Scientist: The target is Sterile alpha motif domain containing 13, from Amniota: MRGVAEVKEPCSLPMLSVDMENKENGSVGVKNSMENGRPPDPADWAVTDVVNYFRTAGFEEQASAFQEQEIDGKSLLLMTRNDVLTGLQLKLGPALKIYEYHVKPLQSKHLKNNSS

The starting design is a 91-residue minibinder: SRRERMLREMREFLREMLEEVRGGEVKDYEELRRLARIAREVREILREIFYEMVREAGKFSPGEARRIRRLLRENAELLDEVEEAIDEKLQ

Predicted structure:
Amino acid sequence: MRGVAEVKEPCSLPMLSVDMENKENGSVGVKNSMENGRPPDPADWAVTDVVNYFRTAGFEEQASAFQEQEIDGKSLLLMTRNDVLTGLQLKLGPALKIYEYHVKPLQSKHLKNNSS
Amino acid sequence: SRRERMLREMREFLREMLEEVRGGEVKDYEELRRLARIAREVREILREIFYEMVREAGKFSPGEARRIRRLLRENAELLDEVEEAIDEKLQ
């Protein structure tokens, strides 16, 4: 028996997901956040998480702009008001609502998690 | 101009908001509070455009400046009506 000195089993640890162990925010985060199927800290959101967030918030038409610009959570947290109002080529009304109802609160949530 | 387009869109948005509030379509206290937050943000945007006009007057042709000032006044008047209508519904 030889040959297949494979490193196969290590791959079953696709766990370079060591980062998974760091997901204990379930206990700290508002339990409602965890039920959404995405990380509680917006900074950890992938583009798909961002897009789905806005789709479920009632901004399905506008959510595609976030997909097209490949805006992940880290990018979302860096957006200024002007980036939202003029940078995504959205109509002004929806953009104002997106900024005030979602972007600002998400940025505030992230700031709270990282400062103390 | 970009400022003119934004102000025309804002005027349309404020008109729609005013109709919704006055027409009784917005009766939820939380929704009224959300609209109040939007109104505050709009007022800040109008102030920023006004200060830009004063500080950087040379960047606007006389015709453009007159149209922007007119739009600013129209938006401010609509915004006052929106805020008053919201306040009446909250109290």

Where do they meet?

Colleague: At a mostly helical site that includes the target's R81, L85 and much of the stretch from K91 to P105. The binder's first helix lies against L92, G93, L96 and K97, while its second runs across R81 and residues from L96 to Y101. All structures and binding outcomes here are model predictions, not experimental measurements.

Scientist: Each step is compared with the parent, the best design so far. What do the binder substitutions F13->D and R34->Y do?

Colleague: The model finds binding far less likely. In the parent, F13 on the first helix rests against the target's G93, L96 and K97, and R34 on the second against Y101. The variant has no reliable pose. Aspartate probably suits that largely nonpolar patch poorly, but the two effects cannot be separated.

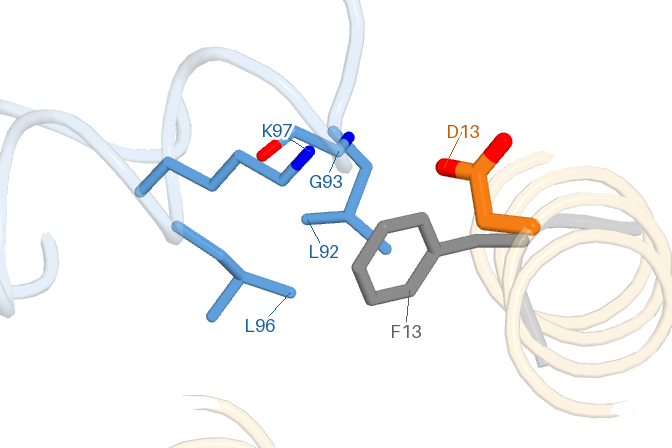
F13->D laid onto the parent's pose near L92, G93, L96 and K97, with the old side chain gray, the new one orange and target residues blue. Throughout, dashed lines are the polar contacts of just the one model drawn; the text follows the consensus of the predictions, so the two can differ.

Scientist: And M6->Q with L35->Q?

Colleague: Predicted binding is about as likely as before, so the parent stays. Both positions only graze the target, at L92 and Y101 respectively, before and after. The pose shifts: binder E9 trades target L92 for K91, F13 leaves L96, and binder E31 gains a hydrogen bond to Y101. Gains and losses may cancel.

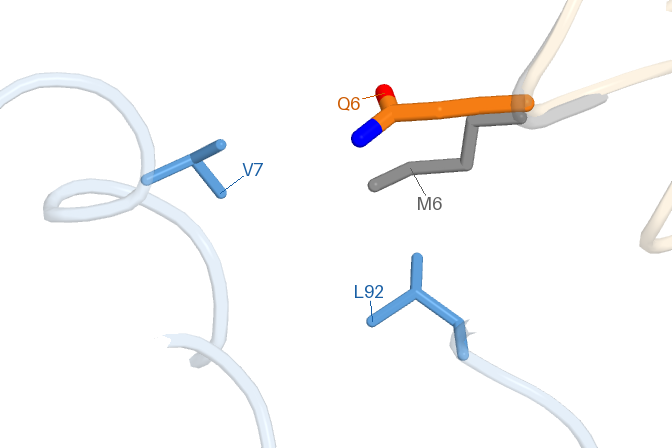
M6->Q near target V7 and L92, with the old binder laid onto the new pose.

Scientist: What about F13->A with L35->Y?

Colleague: That design is less likely to bind, by the model. Alanine merely brushes target G93, and binder E9 loses its hydrogen bond to the L92 backbone. Y35 gains a hydrogen bond to target K97 and binder V42 settles against L96, but apparently these do not make up for the losses.

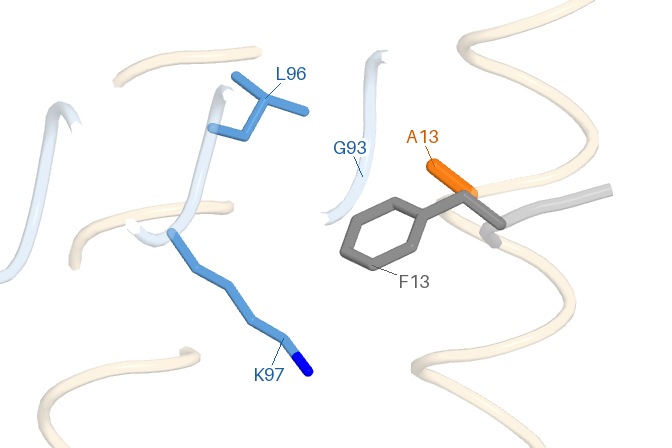
F13->A beside target G93, L96 and K97.

Scientist: Suppose we take F13->H and R37->Y.

Colleague: The predicted chance of binding falls sharply, and no convincing pose remains. Histidine keeps a ring but is smaller and more polar than phenylalanine. On the second helix, tyrosine cannot replace R37's salt bridge to target E100. Either substitution could be responsible.

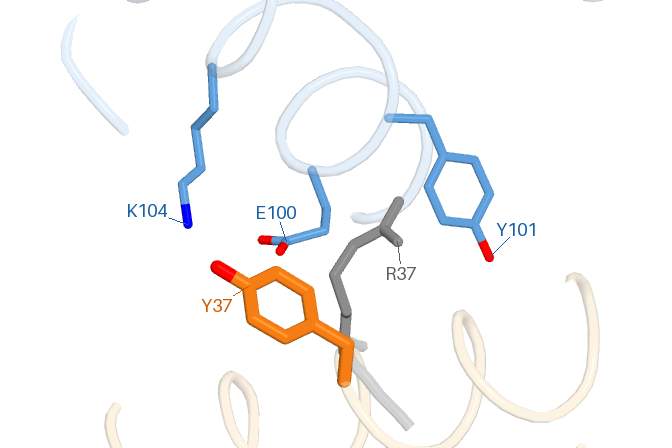
R37->Y laid onto the parent's pose near target E100, Y101 and K104.

Scientist: Farther along the second helix, what happens with I45->M and E48->R?

Colleague: Binding becomes much less likely in the model. I45 lightly touches target R81, L85 and L96, and E48 forms a salt bridge with R81. The variant's placement is uncertain. Facing arginine with arginine plausibly causes repulsion, though methionine may contribute too.

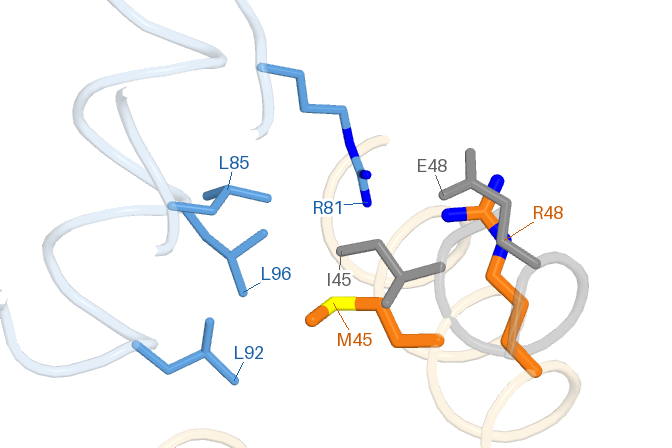
I45->M and E48->R near target R81, L85, L92 and L96.

Scientist: And I45->Q alone?

Colleague: It too is far less likely to bind, by the model, with no dependable pose. The light contacts of I45 hardly explain so large an effect. Perhaps a branched, nonpolar side chain suits the neighboring target leucines or supports the binder's own fold.

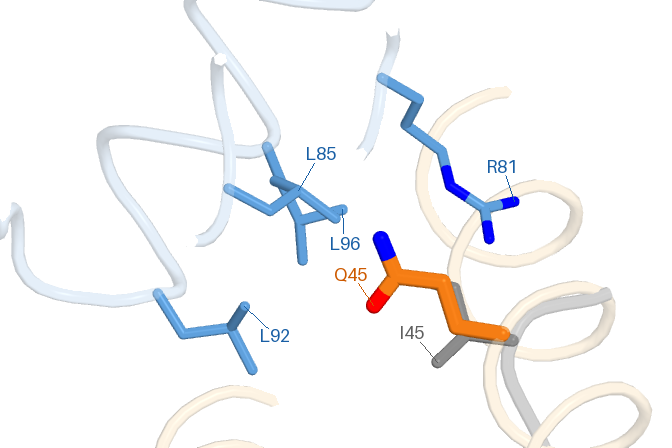
I45->Q laid onto the parent's pose near target R81, L85, L92 and L96.

Scientist: What does F13->G do?

Colleague: The model rates binding much less likely and cannot place the binder with confidence. This single substitution shows that position 13 matters. Glycine removes the ring covering target G93, L96 and K97, and its flexibility may also loosen the helix.

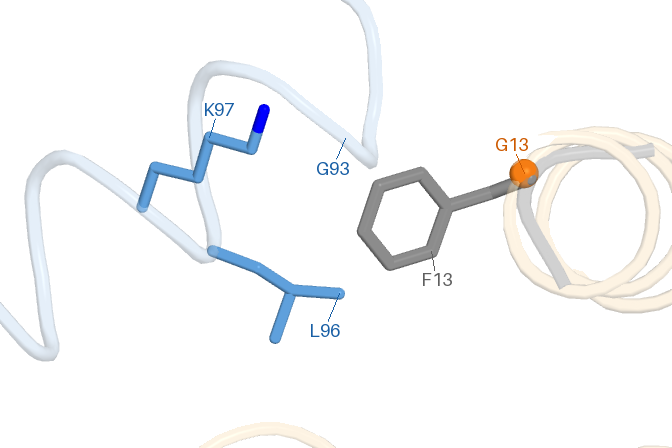
F13->G laid onto the parent's pose beside target G93, L96 and K97.

Scientist: How about reversing a charge with E41->K?

Colleague: Predicted binding is far less likely. E41, on the second helix, lies against target R81 and Y99 and forms salt bridges with R81 and K104, though it is also near the negative E100. With lysine, no reliable pose emerges, possibly because R81 and K104 repel it.

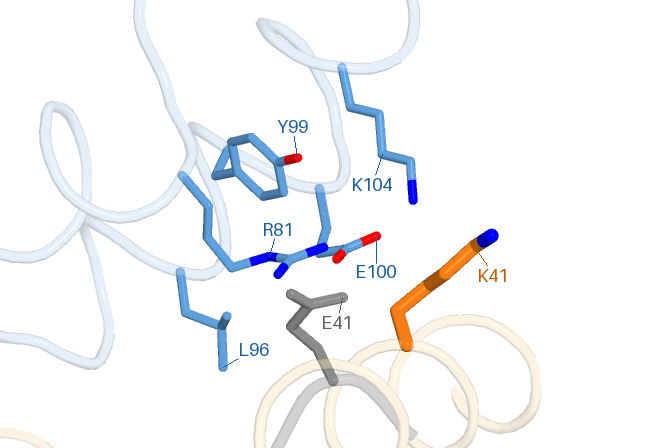
E41->K among target R81, L96, Y99, E100 and K104.

Scientist: And the opposite reversal, R33->E?

Colleague: This design is more likely to bind, by the model, and becomes the parent. Neither residue at this second-helix position keeps a steady contact with the target, so contacts do not explain the gain. A shift in the binder's charge balance is one possibility.

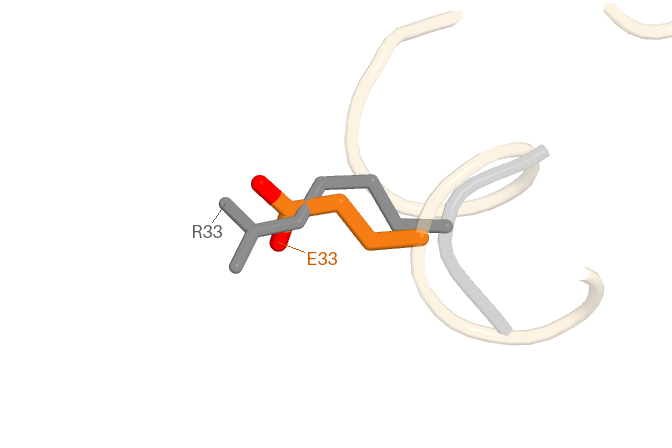
R33->E, with no target residue close enough to be drawn.

Scientist: With E33 in place, what does R47->M do?

Colleague: It lowers the predicted likelihood of binding, so R47 stays. This second-helix position also has no lasting target contact, before or after, which leaves the cause unclear.

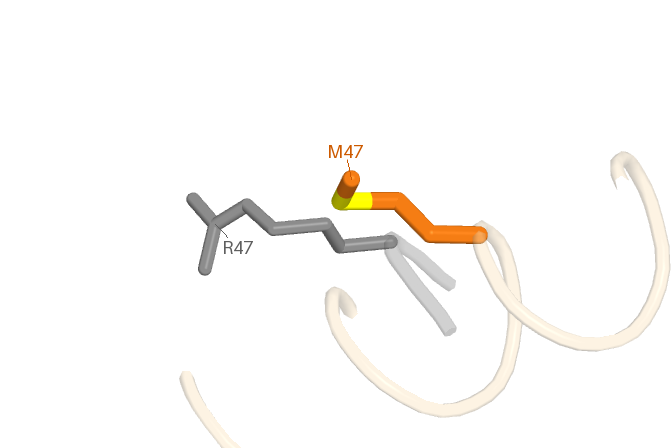
R47->M, with no target residue near enough to show.

Scientist: What about I38->L together with V42->I?

Colleague: The model considers this pair more likely to bind, and both carry forward. Both lie on the second helix. L38 keeps isoleucine's contacts with target L96, E100 and Y101, though not K97 in this prediction. I42 sits against L96, which valine only grazed. Its extra carbon may fill a gap, but neither substitution can take sole credit.

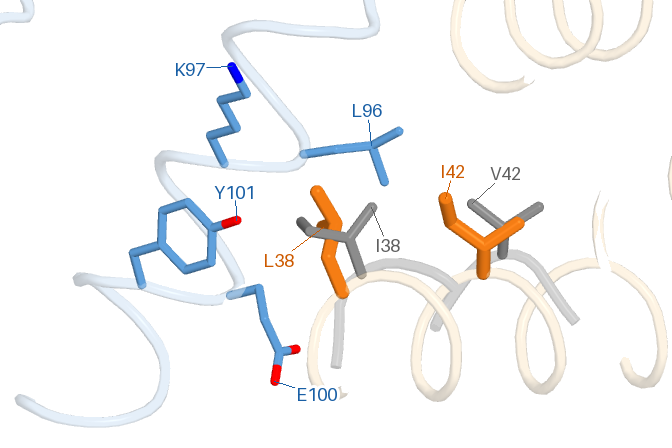
I38->L and V42->I against target L96, K97, E100 and Y101.

Scientist: From that parent, how do E9->N and L38->F fare?

Colleague: They make binding far less likely in the model, leaving no trustworthy pose. E9, on the first helix, rests on target L92 and hydrogen-bonds to its backbone. The shorter asparagine may not reach, and phenylalanine may crowd the space leucine occupies.

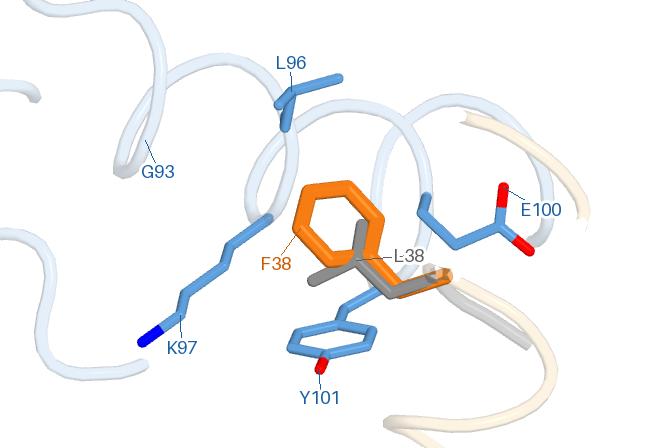
L38->F laid onto the parent's pose near target G93, L96, K97, E100 and Y101.

Scientist: And R34->K with F50->Y?

Colleague: Binding is predicted to be more likely, making this the new parent. K34 still lies against target Y101 and adds a hydrogen bond to it involving the backbone. Position 50, on the same helix, has no steady target contact either way. The new bond is a plausible cause, but Y50 could help indirectly.

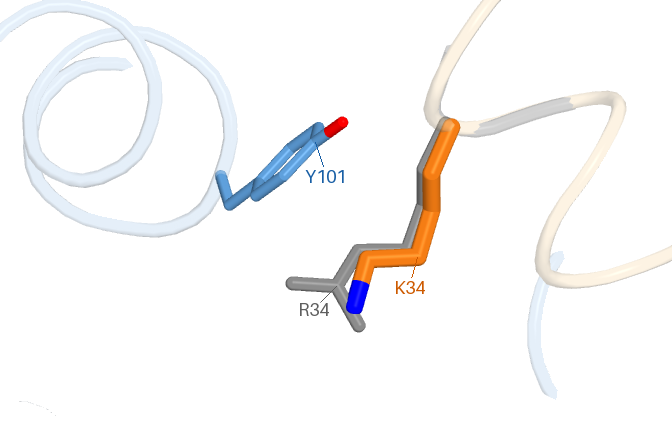
R34->K beside target Y101, with the old binder laid onto the new pose.

Scientist: What happens with L38->A?

Colleague: The modelled chance of binding drops steeply, and the pose becomes uncertain. Leucine fits against target L96, E100 and Y101. Alanine probably leaves a hollow there that either leucine or isoleucine can fill.

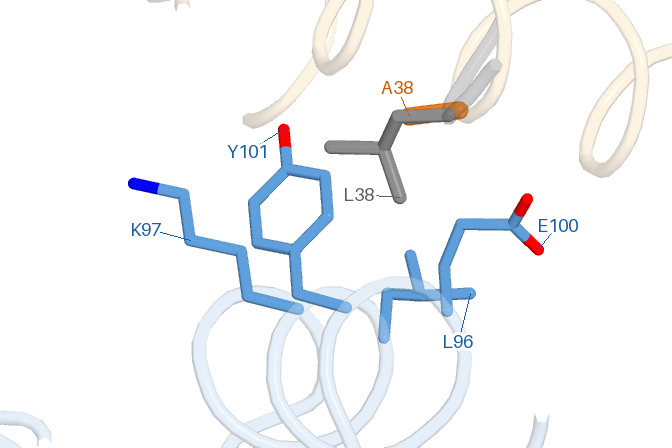
L38->A laid onto the parent's pose near target L96, K97, E100 and Y101.

Scientist: And E9->D with L38->F?

Colleague: By the model, that is far less likely to bind, again without a credible pose. Aspartate keeps E9's charge but has less reach toward the target's L92 backbone. Both designs containing F38 also shorten residue 9, so crowding at 38 and a lost hydrogen bond remain competing explanations.

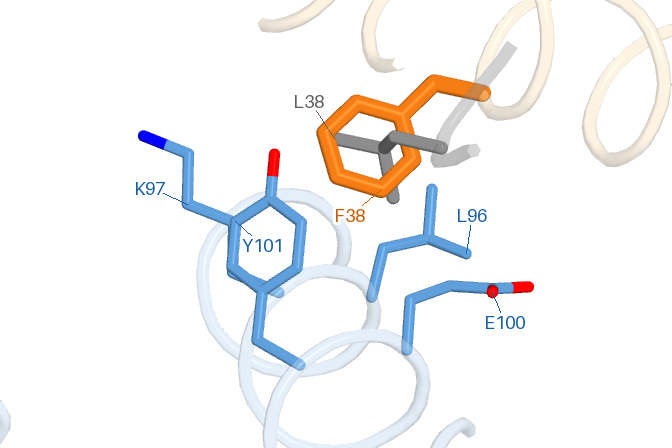
L38->F beside target L96, K97, E100 and Y101.

Scientist: What does E41->L do?

Colleague: It raises the predicted likelihood of binding, and L41 joins the parent. Leucine gives up the salt bridges to target R81 and K104, keeps contact with Y99 and gains L96, while binder M10 loses a contact it had made with L96. Nonpolar packing and relief from E100's like charge may outweigh the lost bridges. Unlike lysine, leucine brings no positive charge toward R81 and K104.

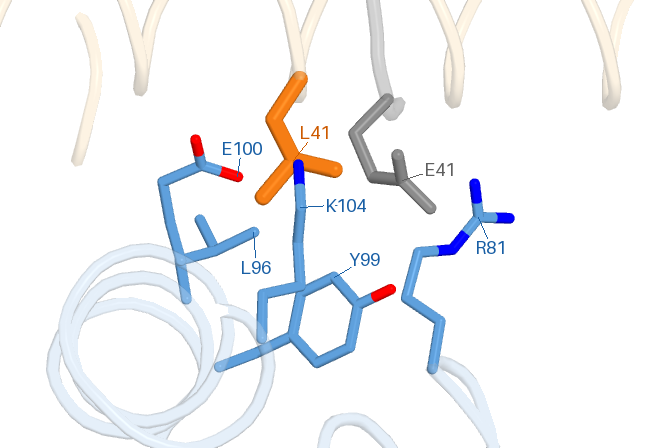
E41->L among target R81, L96, Y99, E100 and K104.

Scientist: How about E44->L with E48->R?

Colleague: The model makes this variant much less likely to bind. Position 44, on the second helix, only skims target R81 with either side chain. At 48, the salt bridge gives way to a positive charge close to R81. Repulsion fits both designs containing R48, although neither isolates it.

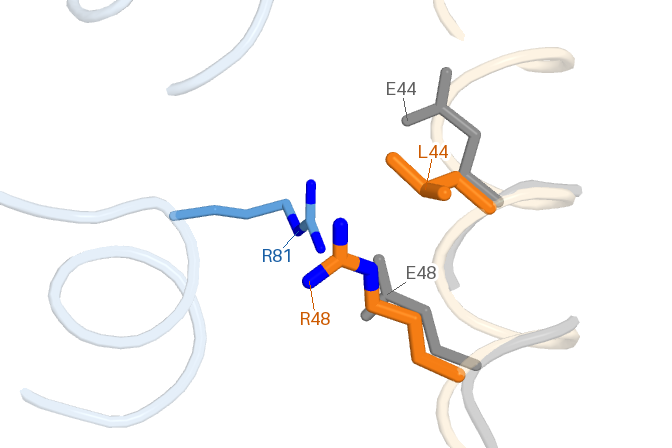
E48->R and E44->L near target R81.

Scientist: And K34->V?

Colleague: Binding is far less likely, according to the model. Valine still touches target Y101, but the hydrogen bond disappears. That loss may matter, as may valine's shorter reach and weaker preference for a helix.

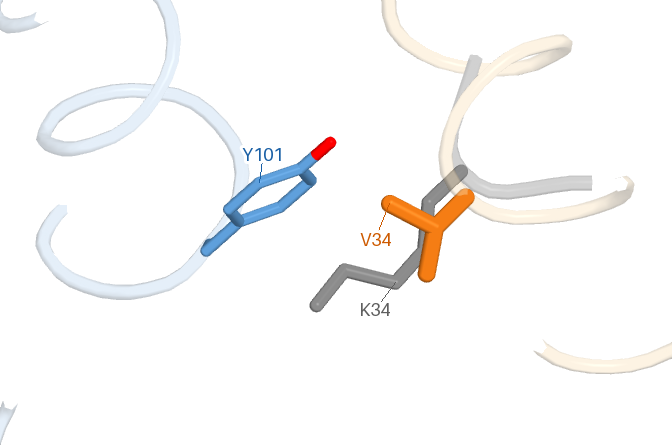
K34->V beside target Y101.

Scientist: Which design is best overall?

Colleague: The one carrying R33->E, R34->K, I38->L, E41->L, V42->I and F50->Y. It is predicted to be far more likely to bind than the start, with a confidently modelled interface.

Its sequence is: SRRERMLREMREFLREMLEEVRGGEVKDYEELEKLARLARLIREILREIYYEMVREAGKFSPGEARRIRRLLRENAELLDEVEEAIDEKLQ

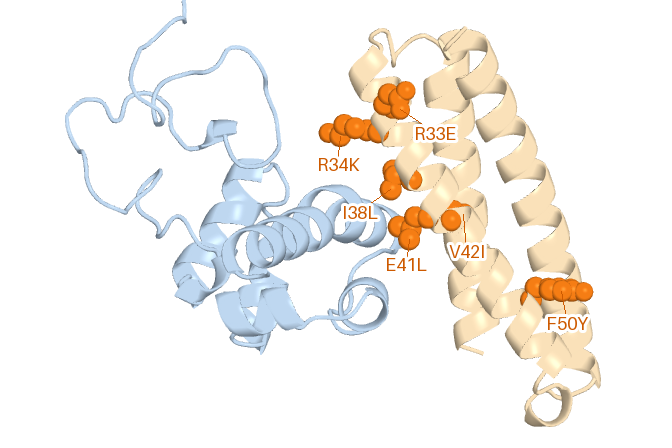
The final complex, with the target pale blue, the binder pale orange and side chains that differ from the start as orange spheres.

Scientist: So what does this target want from a binder?

Colleague: The predictions favor a nonpolar center built around the target's L96, covered by binder F13, L38, L41 and I42. Position 13 does best with phenylalanine, which also spans G93 and K97, while 38 and 41 suit medium-sized aliphatic side chains. Nearby, binder M6 and M10 lie against L92.

Around that center, the favored design keeps long polar side chains: E9 reaching the target's L92 backbone, K34 against Y101, R37 paired with E100 and E48 paired with R81. Support for E9, R37 and E48 comes from contacts and paired substitutions only. Binder E33 and R47 are also favored, for reasons the contacts do not reveal.

The predictions argue against small or polar residues at 13, alanine at 38, valine at 34, glutamine at 45 and positive charge at 41. More tentatively, they also disfavor phenylalanine at 38 and arginine at 48, where it faces the target's R81.